# Mutating a minibinder against an LSM domain-containing protein

The target is an LSM domain-containing protein from Companilactobacillus.

Target sequence: MKITDLGGKYVSVKISNGEIFKGFVEFVETEADADDGVSSIDLKGTKQFPYNDVNLRDDEIVSFKIINKKDIQ

Starting binder: QRVEFSSEAAERNFYRANRKLIRRLRKRLLEAQTSPQAAREAKREIEKIERNPVQRAFVQEYLRENPELGPIYERVLRLQ

In silico complex, binder last:
Amino acid sequence: MKITDLGGKYVSVKISNGEIFKGFVEFVETEADADDGVSSIDLKGTKQFPYNDVNLRDDEIVSFKIINKKDIQ
Amino acid sequence: QRVEFSSEAAERNFYRANRKLIRRLRKRLLEAQTSPQAAREAKREIEKIERNPVQRAFVQEYLRENPELGPIYERVLRLQ
Repeated sequence: MKITDLGGKYVSVKISNGEIFKGFVEFVETEADADDGVSSIDLKGTKQFPYNDVNLRDDEIVSFKIINKKDIQ
Repeated sequence: QRVEFSSEAAERNFYRANRKLIRRLRKRLLEAQTSPQAAREAKREIEKIERNPVQRAFVQEYLRENPELGPIYERVLRLQ
């Protein structure tokens, strides 16, 4: 499963510095659409940014999993 | 309305999301000129931006730098 499959799902994503973002995948940018060929996702409603999106690139993601909305806290 | 960041990575990821928002907005504005449906979709996105002070600030700065888009943005926002 690739991050480009996560659109419209709630996810928990760990990035290379150890931070974990839990949120709703509002947008997906595919490799074809990306300026430098690296896909990414925009998460909405994270604890870190409850009112704004955060973009997470495939090359900084260590692991991810699909979760339920209730698991965001 | 200051955003506090836990790390430089979080800051970078926050601003990258706003740059991608700008790219999507530009595409929506150009598409809005092609059909009434595209115009309504663009209006819905613009309304979300207008309710988010941080996003609004990014968009307003972009429009200052790209003045040809200002009239399109205003026209779409005013659609019924």

All structures and binding outcomes here are computational predictions, and none has been measured.

## Step 1: A17D

Ala17, in the binder's first helix, rests against the target's Asp53, Val54 and Asn55. What happens when it becomes aspartate?

Prediction: The variant is expected to be a weaker binder than its parent, the best design so far. Its placement on the target is uncertain. A carboxylate probably fits poorly in this close space beside the target's acidic Asp53.

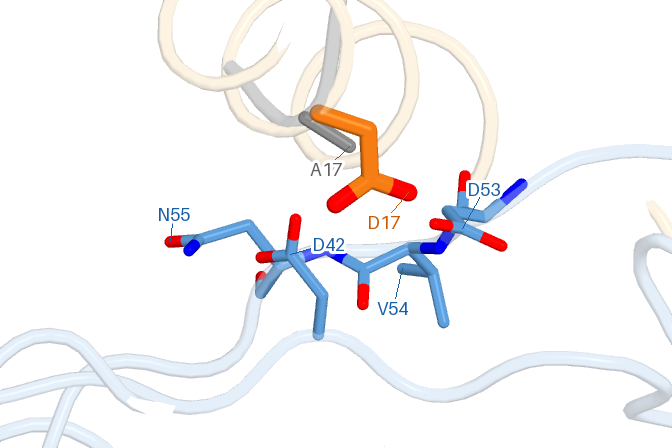
A17D overlaid on the parent's pose near target Asp42, Asp53, Val54 and Asn55, with the old side chain gray, the new one orange and target residues blue. Only one of the repeated predictions is pictured each time, with dashes for its possible hydrogen bonds; the discussion ignores those that don't recur across predictions.

## Step 2: N13D + Q55E

Binder Asn13, in helix 1, touches target Val54 and Asn55, shares a backbone hydrogen bond with Asn55 and hydrogen-bonds to Glu60. Binder Gln55, in helix 3, grazes target Asn52. How does making both acidic affect binding?

Prediction: Predicted affinity decreases, and no reliable binding geometry emerges. Repulsion between Asp13 and target Glu60 is plausible, though either mutation could be responsible.

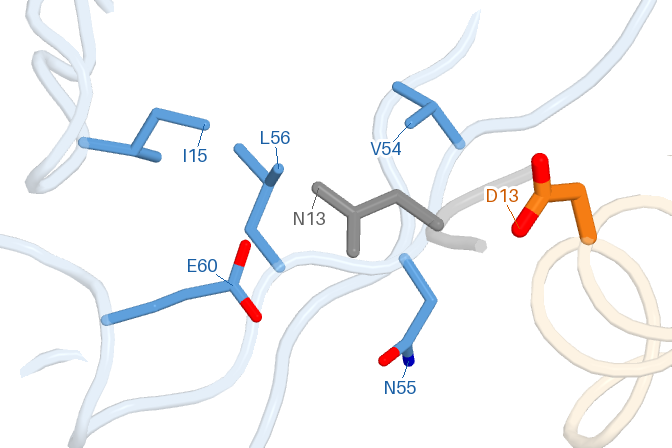
N13D overlaid on the parent's pose, with target Ile15, Val54, Asn55, Leu56 and Glu60.

## Step 3: S35D + V76I

Neither binder Ser35, in a loop, nor Val76, in helix 4, consistently touches the target. What follows from adding a charge to one and a methyl group to the other?

Prediction: This is expected to be a stronger binder, and it becomes the parent. Both new residues also stay off the target, so contacts do not explain the gain, and neither mutation can be credited alone.

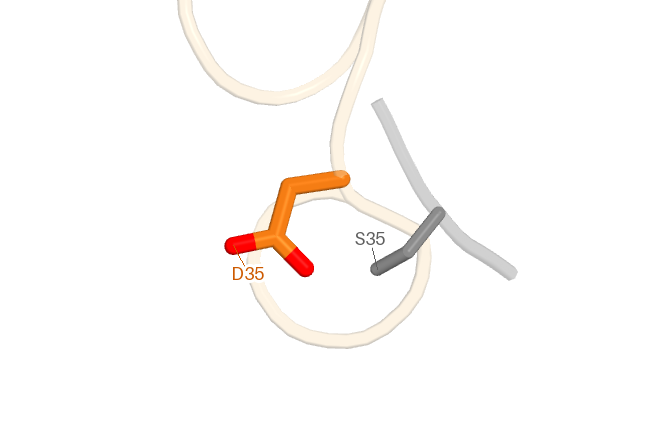
S35D, with no target residue close enough to draw.

## Step 4: K20S + R24H

In binder helix 1, Lys20 forms a salt bridge with target Glu29 and touches Asn55. Arg24 lies against target Phe27 and pairs with Asp42. How do serine and histidine compare?

Prediction: Predicted affinity decreases sharply, leaving the binding mode in doubt. Shorter, largely uncharged side chains probably cannot replace the salt bridges to this acidic surface, although the two effects are not separated.

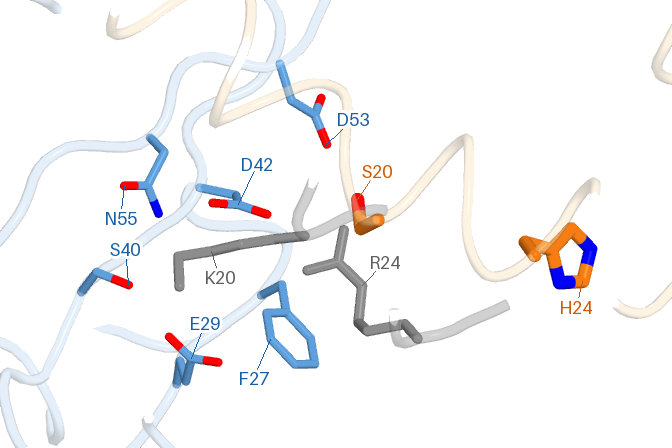
K20S + R24H, with target Phe27, Glu29, Ser40, Asp42, Asp53 and Asn55.

## Step 5: N13A

In the current parent, binder Asn13 touches target Asn55 and Leu56 and hydrogen-bonds to Glu60 and the Asn55 backbone. What does trimming it to alanine do?

Prediction: Predicted affinity increases greatly, and N13A is carried forward. Ala13 keeps the backbone bond and settles against target Val54, while binder Arg16 no longer sits close to the like-charged target Arg57. A small side chain may seat the helix better on the target's strand, outweighing the lost bond to Glu60.

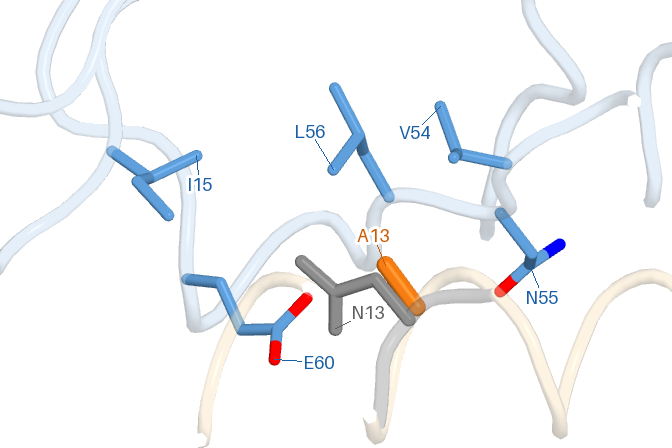
N13A, with target Ile15, Val54, Asn55, Leu56 and Glu60.

## Step 6: F14Y

Phe14, in binder helix 1, leans on target Phe49 and Asn52. What is the effect of adding a hydroxyl to its ring?

Prediction: The variant is expected to be a weaker binder. Tyr14 keeps the same partners, but binder Ala13 loses touch with target Val54. Accommodating the hydroxyl may nudge the helix out of its close fit.

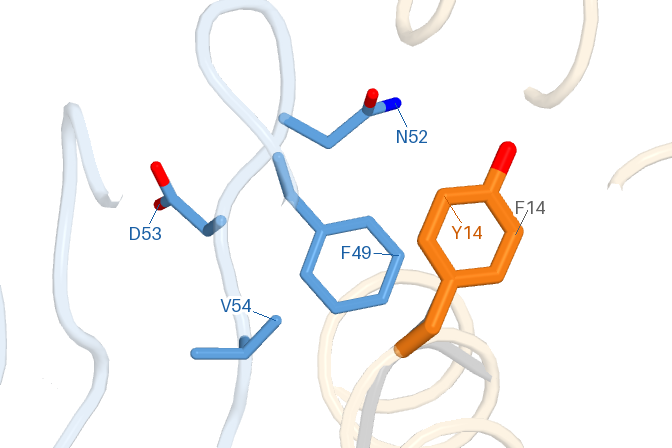
F14Y, with target Phe49, Asn52, Asp53 and Val54.

## Step 7: S7I

Ser7, in the binder's loop just before helix 1, hydrogen-bonds to target Glu19. How does isoleucine fare here?

Prediction: A much weaker binder is expected, with no dependable placement on the target. Isoleucine's side chain cannot donate a hydrogen bond, and it probably crowds the Glu19 carboxylate with nonpolar bulk.

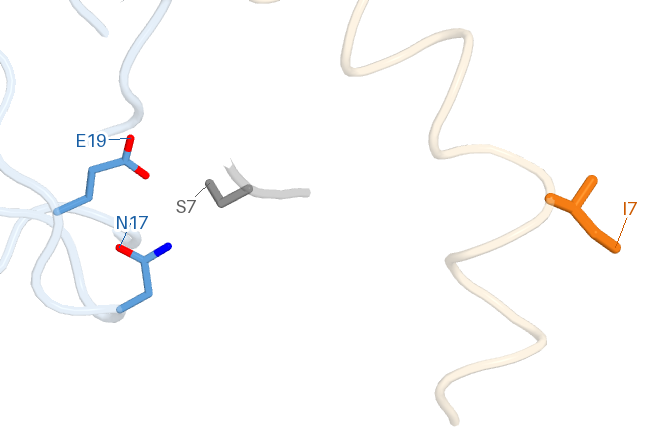
S7I overlaid on the parent's pose, with target Asn17 and Glu19.

## Step 8: A13Q + R24F

Binder Ala13 touches target Val54 and bonds to the Asn55 backbone, while binder Arg24 contacts target Phe27 and Asp42. What do glutamine and phenylalanine bring?

Prediction: Predicted affinity decreases steeply, and the modelled complex is unreliable. Glutamine may be too large for position 13, and phenylalanine, though it could suit Phe27, cannot form the salt bridge to Asp42. Either or both may account for the loss.

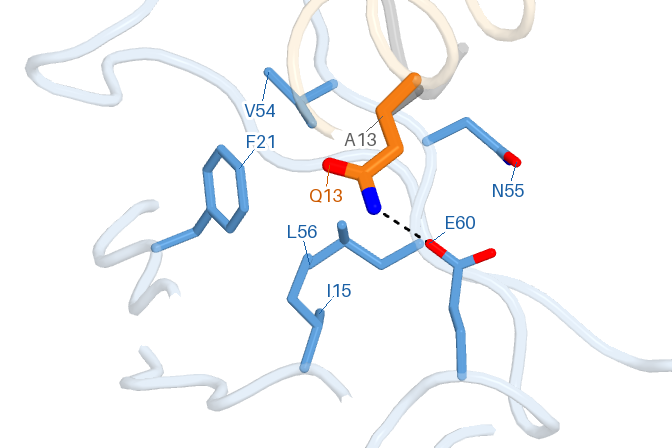
A13Q, with target Ile15, Phe21, Val54, Asn55, Leu56 and Glu60.

## Step 9: A17K

Binder Ala17 sits against target Asp53, Val54 and Asn55. What happens with a positively charged lysine here?

Prediction: This is expected to be a far weaker binder. Lys17 touches target Asp42, Asp53 and Val54 but forms no salt bridge and loses Asn55, and binder Ala13 parts from Val54. Since aspartate also lowers predicted affinity, the site probably needs a small, uncharged residue.

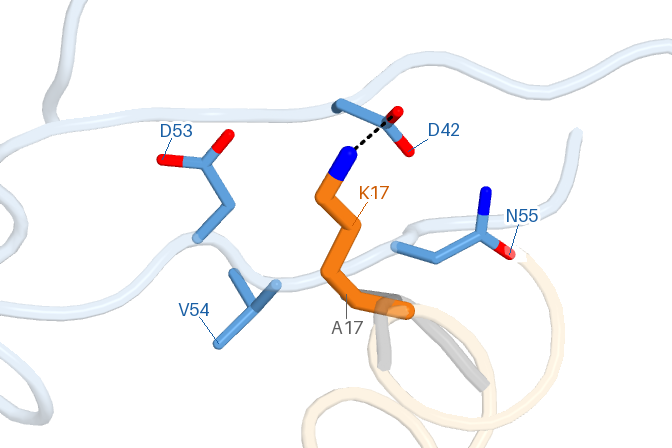
A17K, with target Asp42, Asp53, Val54 and Asn55.

## Step 10: F14A

The ring of binder Phe14 meets target Phe49 and Asn52. What comes of removing it?

Prediction: Predicted affinity decreases. Ala14 touches only Phe49, while binder Phe5 loses its contact with that residue and binder Ser6 loses its hydrogen bond to target Glu19. The ring seems to help organize the binder's N-terminal loop, with phenylalanine fitting better than either alanine or tyrosine.

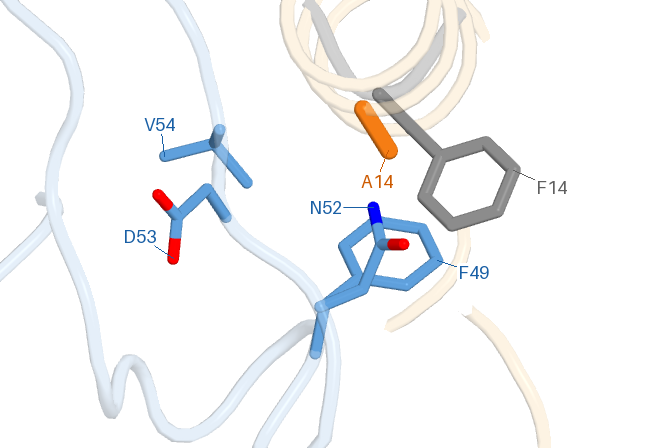
F14A, with target Phe49, Asn52, Asp53 and Val54.

## Step 11: K20T

Binder Lys20 pairs with target Glu29 and lies along Asn55. How does threonine compare?

Prediction: A weaker binder is expected. Thr20 hydrogen-bonds to target Asp42 but gives up both former partners. The new bond apparently does not make up for lysine's reach and charge, which serine also lacks in step 4.

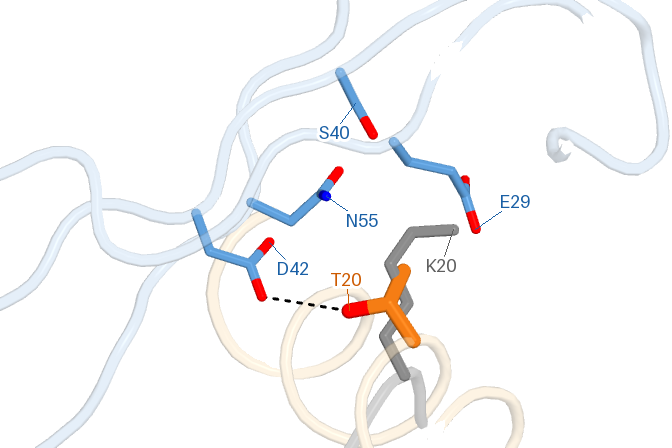
K20T, with target Glu29, Ser40, Asp42 and Asn55.

## Step 12: N18L

Binder Asn18 lies in helix 1 but makes no lasting contact with the target. What does leucine do here?

Prediction: Predicted affinity increases, and this variant becomes the parent. Leu18 also stays off the target, but binder Lys20 now rests against target Glu29 in addition to forming its salt bridge. Leucine favors helices more than asparagine does, so it may act by steadying the binding helix.

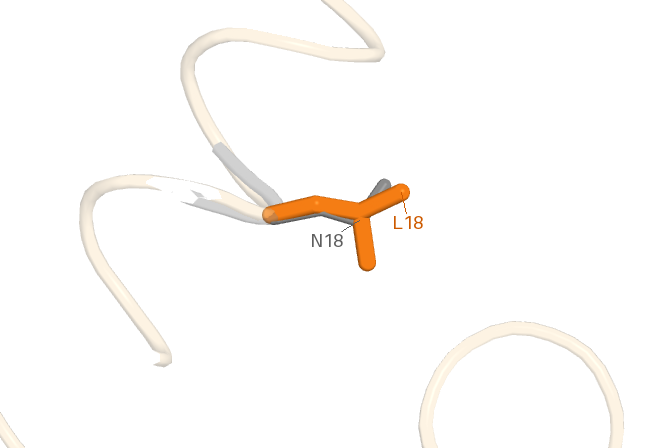
N18L, with no target residue close enough to draw.

## Step 13: R16F + N52A

Arg16, in binder helix 1, hydrogen-bonds to target Asn55, touches Arg57 and forms a salt bridge with Glu60. The binder's loop residue Asn52 hydrogen-bonds to the target's own Asn52 and to its Tyr51 backbone. What if both become nonpolar?

Prediction: The variant is expected to be a much weaker binder, and its position on the target is unclear. Neither new side chain can make those polar interactions, which probably explains the drop, though each mutation's share is unknown.

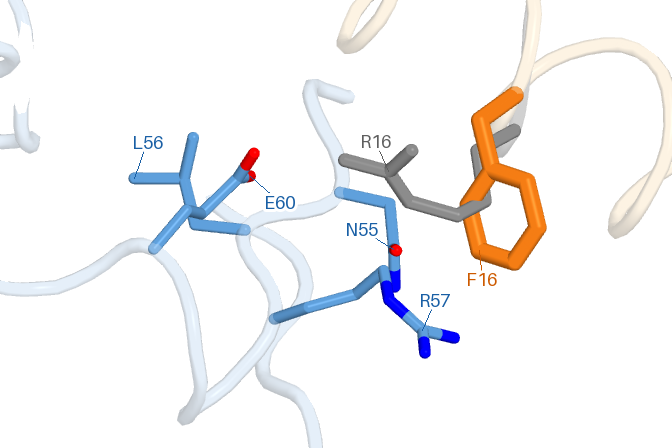
R16F, with target Asn55, Leu56, Arg57 and Glu60.

## Step 14: R2E + G70A

Binder Arg2, in the N-terminal loop, and Gly70, in helix 4, have no persistent target partners. What do a charge reversal and an added methyl group do?

Prediction: Predicted affinity is essentially unchanged, and the parent stays. Neither Glu2 nor Ala70 engages the target, which probably explains the lack of effect.

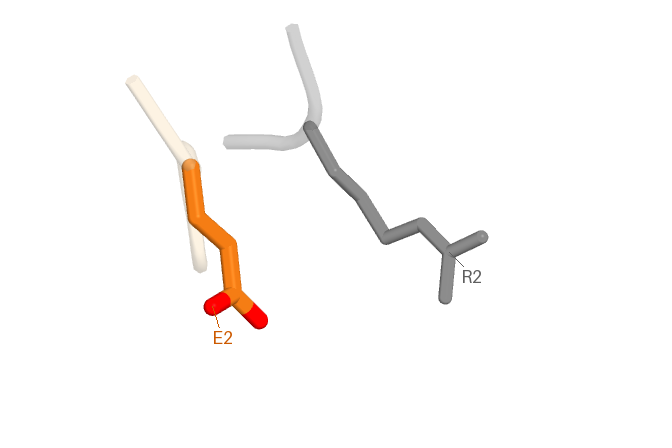
R2E, with no target residue close enough to draw.

## Step 15: A9L

Ala9, early in binder helix 1, brushes target Ile15, Asn17 and Glu19. How does the larger leucine affect binding?

Prediction: The variant is expected to bind about as well as the parent and is not kept. Leu9 makes firmer contact with Ile15 and Asn17, but this spot may be too exposed for added bulk to pay off.

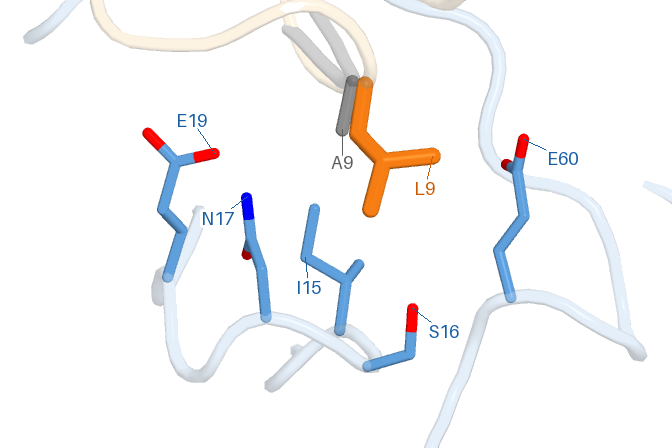
A9L, with target Ile15, Ser16, Asn17, Glu19 and Glu60.

## Step 16: V3R + A13S

Val3, in the binder's N-terminal loop, touches target Phe49. Binder Ala13 touches target Val54 and bonds to the Asn55 backbone. What happens when both turn polar?

Prediction: Predicted affinity holds about level, so the parent remains. Arg3 leaves Phe49, while Ser13 keeps the backbone bond and trades the Val54 contact for another hydrogen bond to the Asn55 backbone. Serine seems small enough to fit, although the two mutations could be offsetting each other.

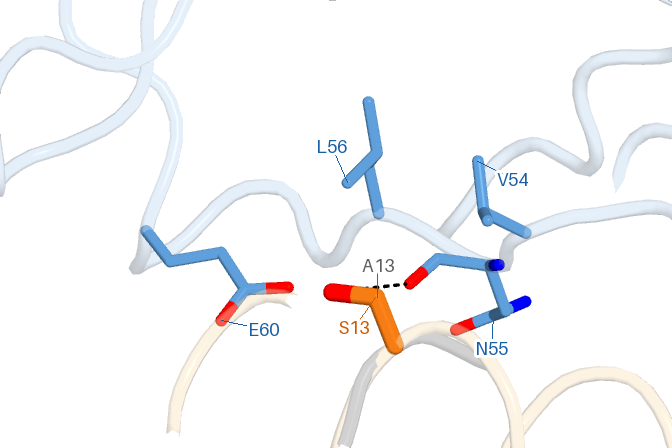
A13S, with target Val54, Asn55, Leu56 and Glu60.

## Step 17: R2E

Binder Arg2 has no regular contact with the target. What does reversing its charge do without G70A?

Prediction: No appreciable change in affinity is predicted, and the mutation is not adopted. Glu2 also stays clear of the target, suggesting that charge matters little here.

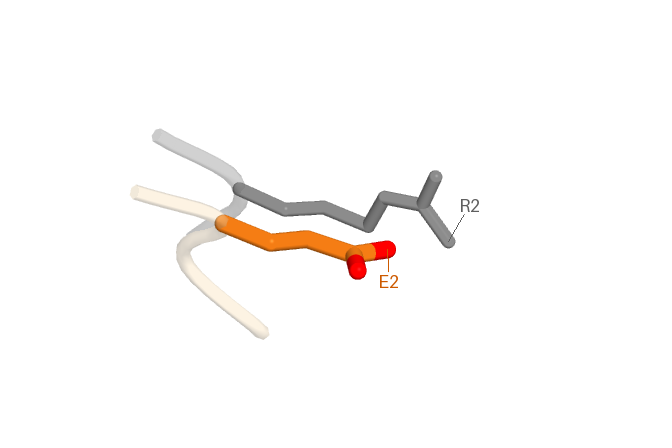
R2E alone, with no target residue close enough to draw.

## Step 18: E4M + A9D

Binder Glu4, in the N-terminal loop, skims target Phe49, and binder Ala9 lightly touches target Ile15, Asn17 and Glu19. How do methionine and aspartate compare?

Prediction: Binding is expected to stay much the same, and the parent is retained. Met4 still only skims Phe49, while Asp9 touches and hydrogen-bonds to Asn17. Together with step 15, this suggests that position 9 is a tolerant edge site.

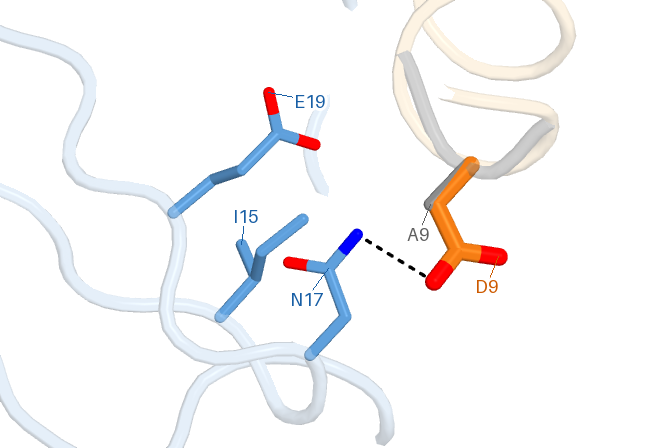
A9D, with target Ile15, Asn17 and Glu19.

## What the target wants from a binder

The best design, from step 12, carries N13A + N18L + S35D + V76I. It is expected to be a much stronger binder than the starting design, and its interface is modelled with confidence.

Final binder: QRVEFSSEAAERAFYRALRKLIRRLRKRLLEAQTDPQAAREAKREIEKIERNPVQRAFVQEYLRENPELGPIYERILRLQ

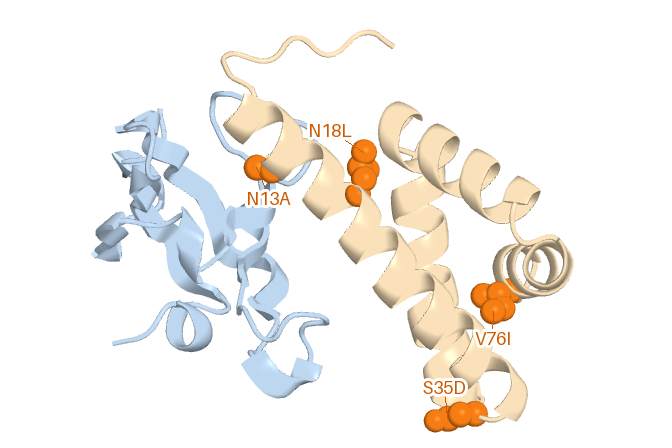
The final complex, with the target pale blue, the binder pale orange and side chains that differ from the start as orange spheres.

The predictions favor a helix seated closely against the target's strand at Val54 and Asn55. This calls for small side chains at binder positions 13 and 17. Alanine suits both, and serine appears tolerable at 13. Phenylalanine is preferred at 14, joining binder Val3, Phe5 and Ala10 around target Phe49.

Around this center, the predictions favor long, positive side chains facing acidic target residues: binder Arg16 with Glu60, Lys20 with Glu29, and Arg24 with Asp42. Binder Arg23 also pairs with target Glu29 and Asp35, but is never mutated. Binder Ser6 and Ser7 hydrogen-bond to target Glu19, and binder Asn52 to the target's Tyr51 backbone and Asn52. The evidence for Arg16, Arg24 and binder Asn52 comes only from paired mutations.

Away from direct contact, leucine is favored at binder position 18, as is the combination of Asp35 and Ile76, while positions 2 and 9 appear permissive. The changes to avoid, according to these predictions, are bulk or charge at 17, a nonpolar branch at 7, tyrosine or alanine at 14, and loss of the positive side chains that form salt bridges.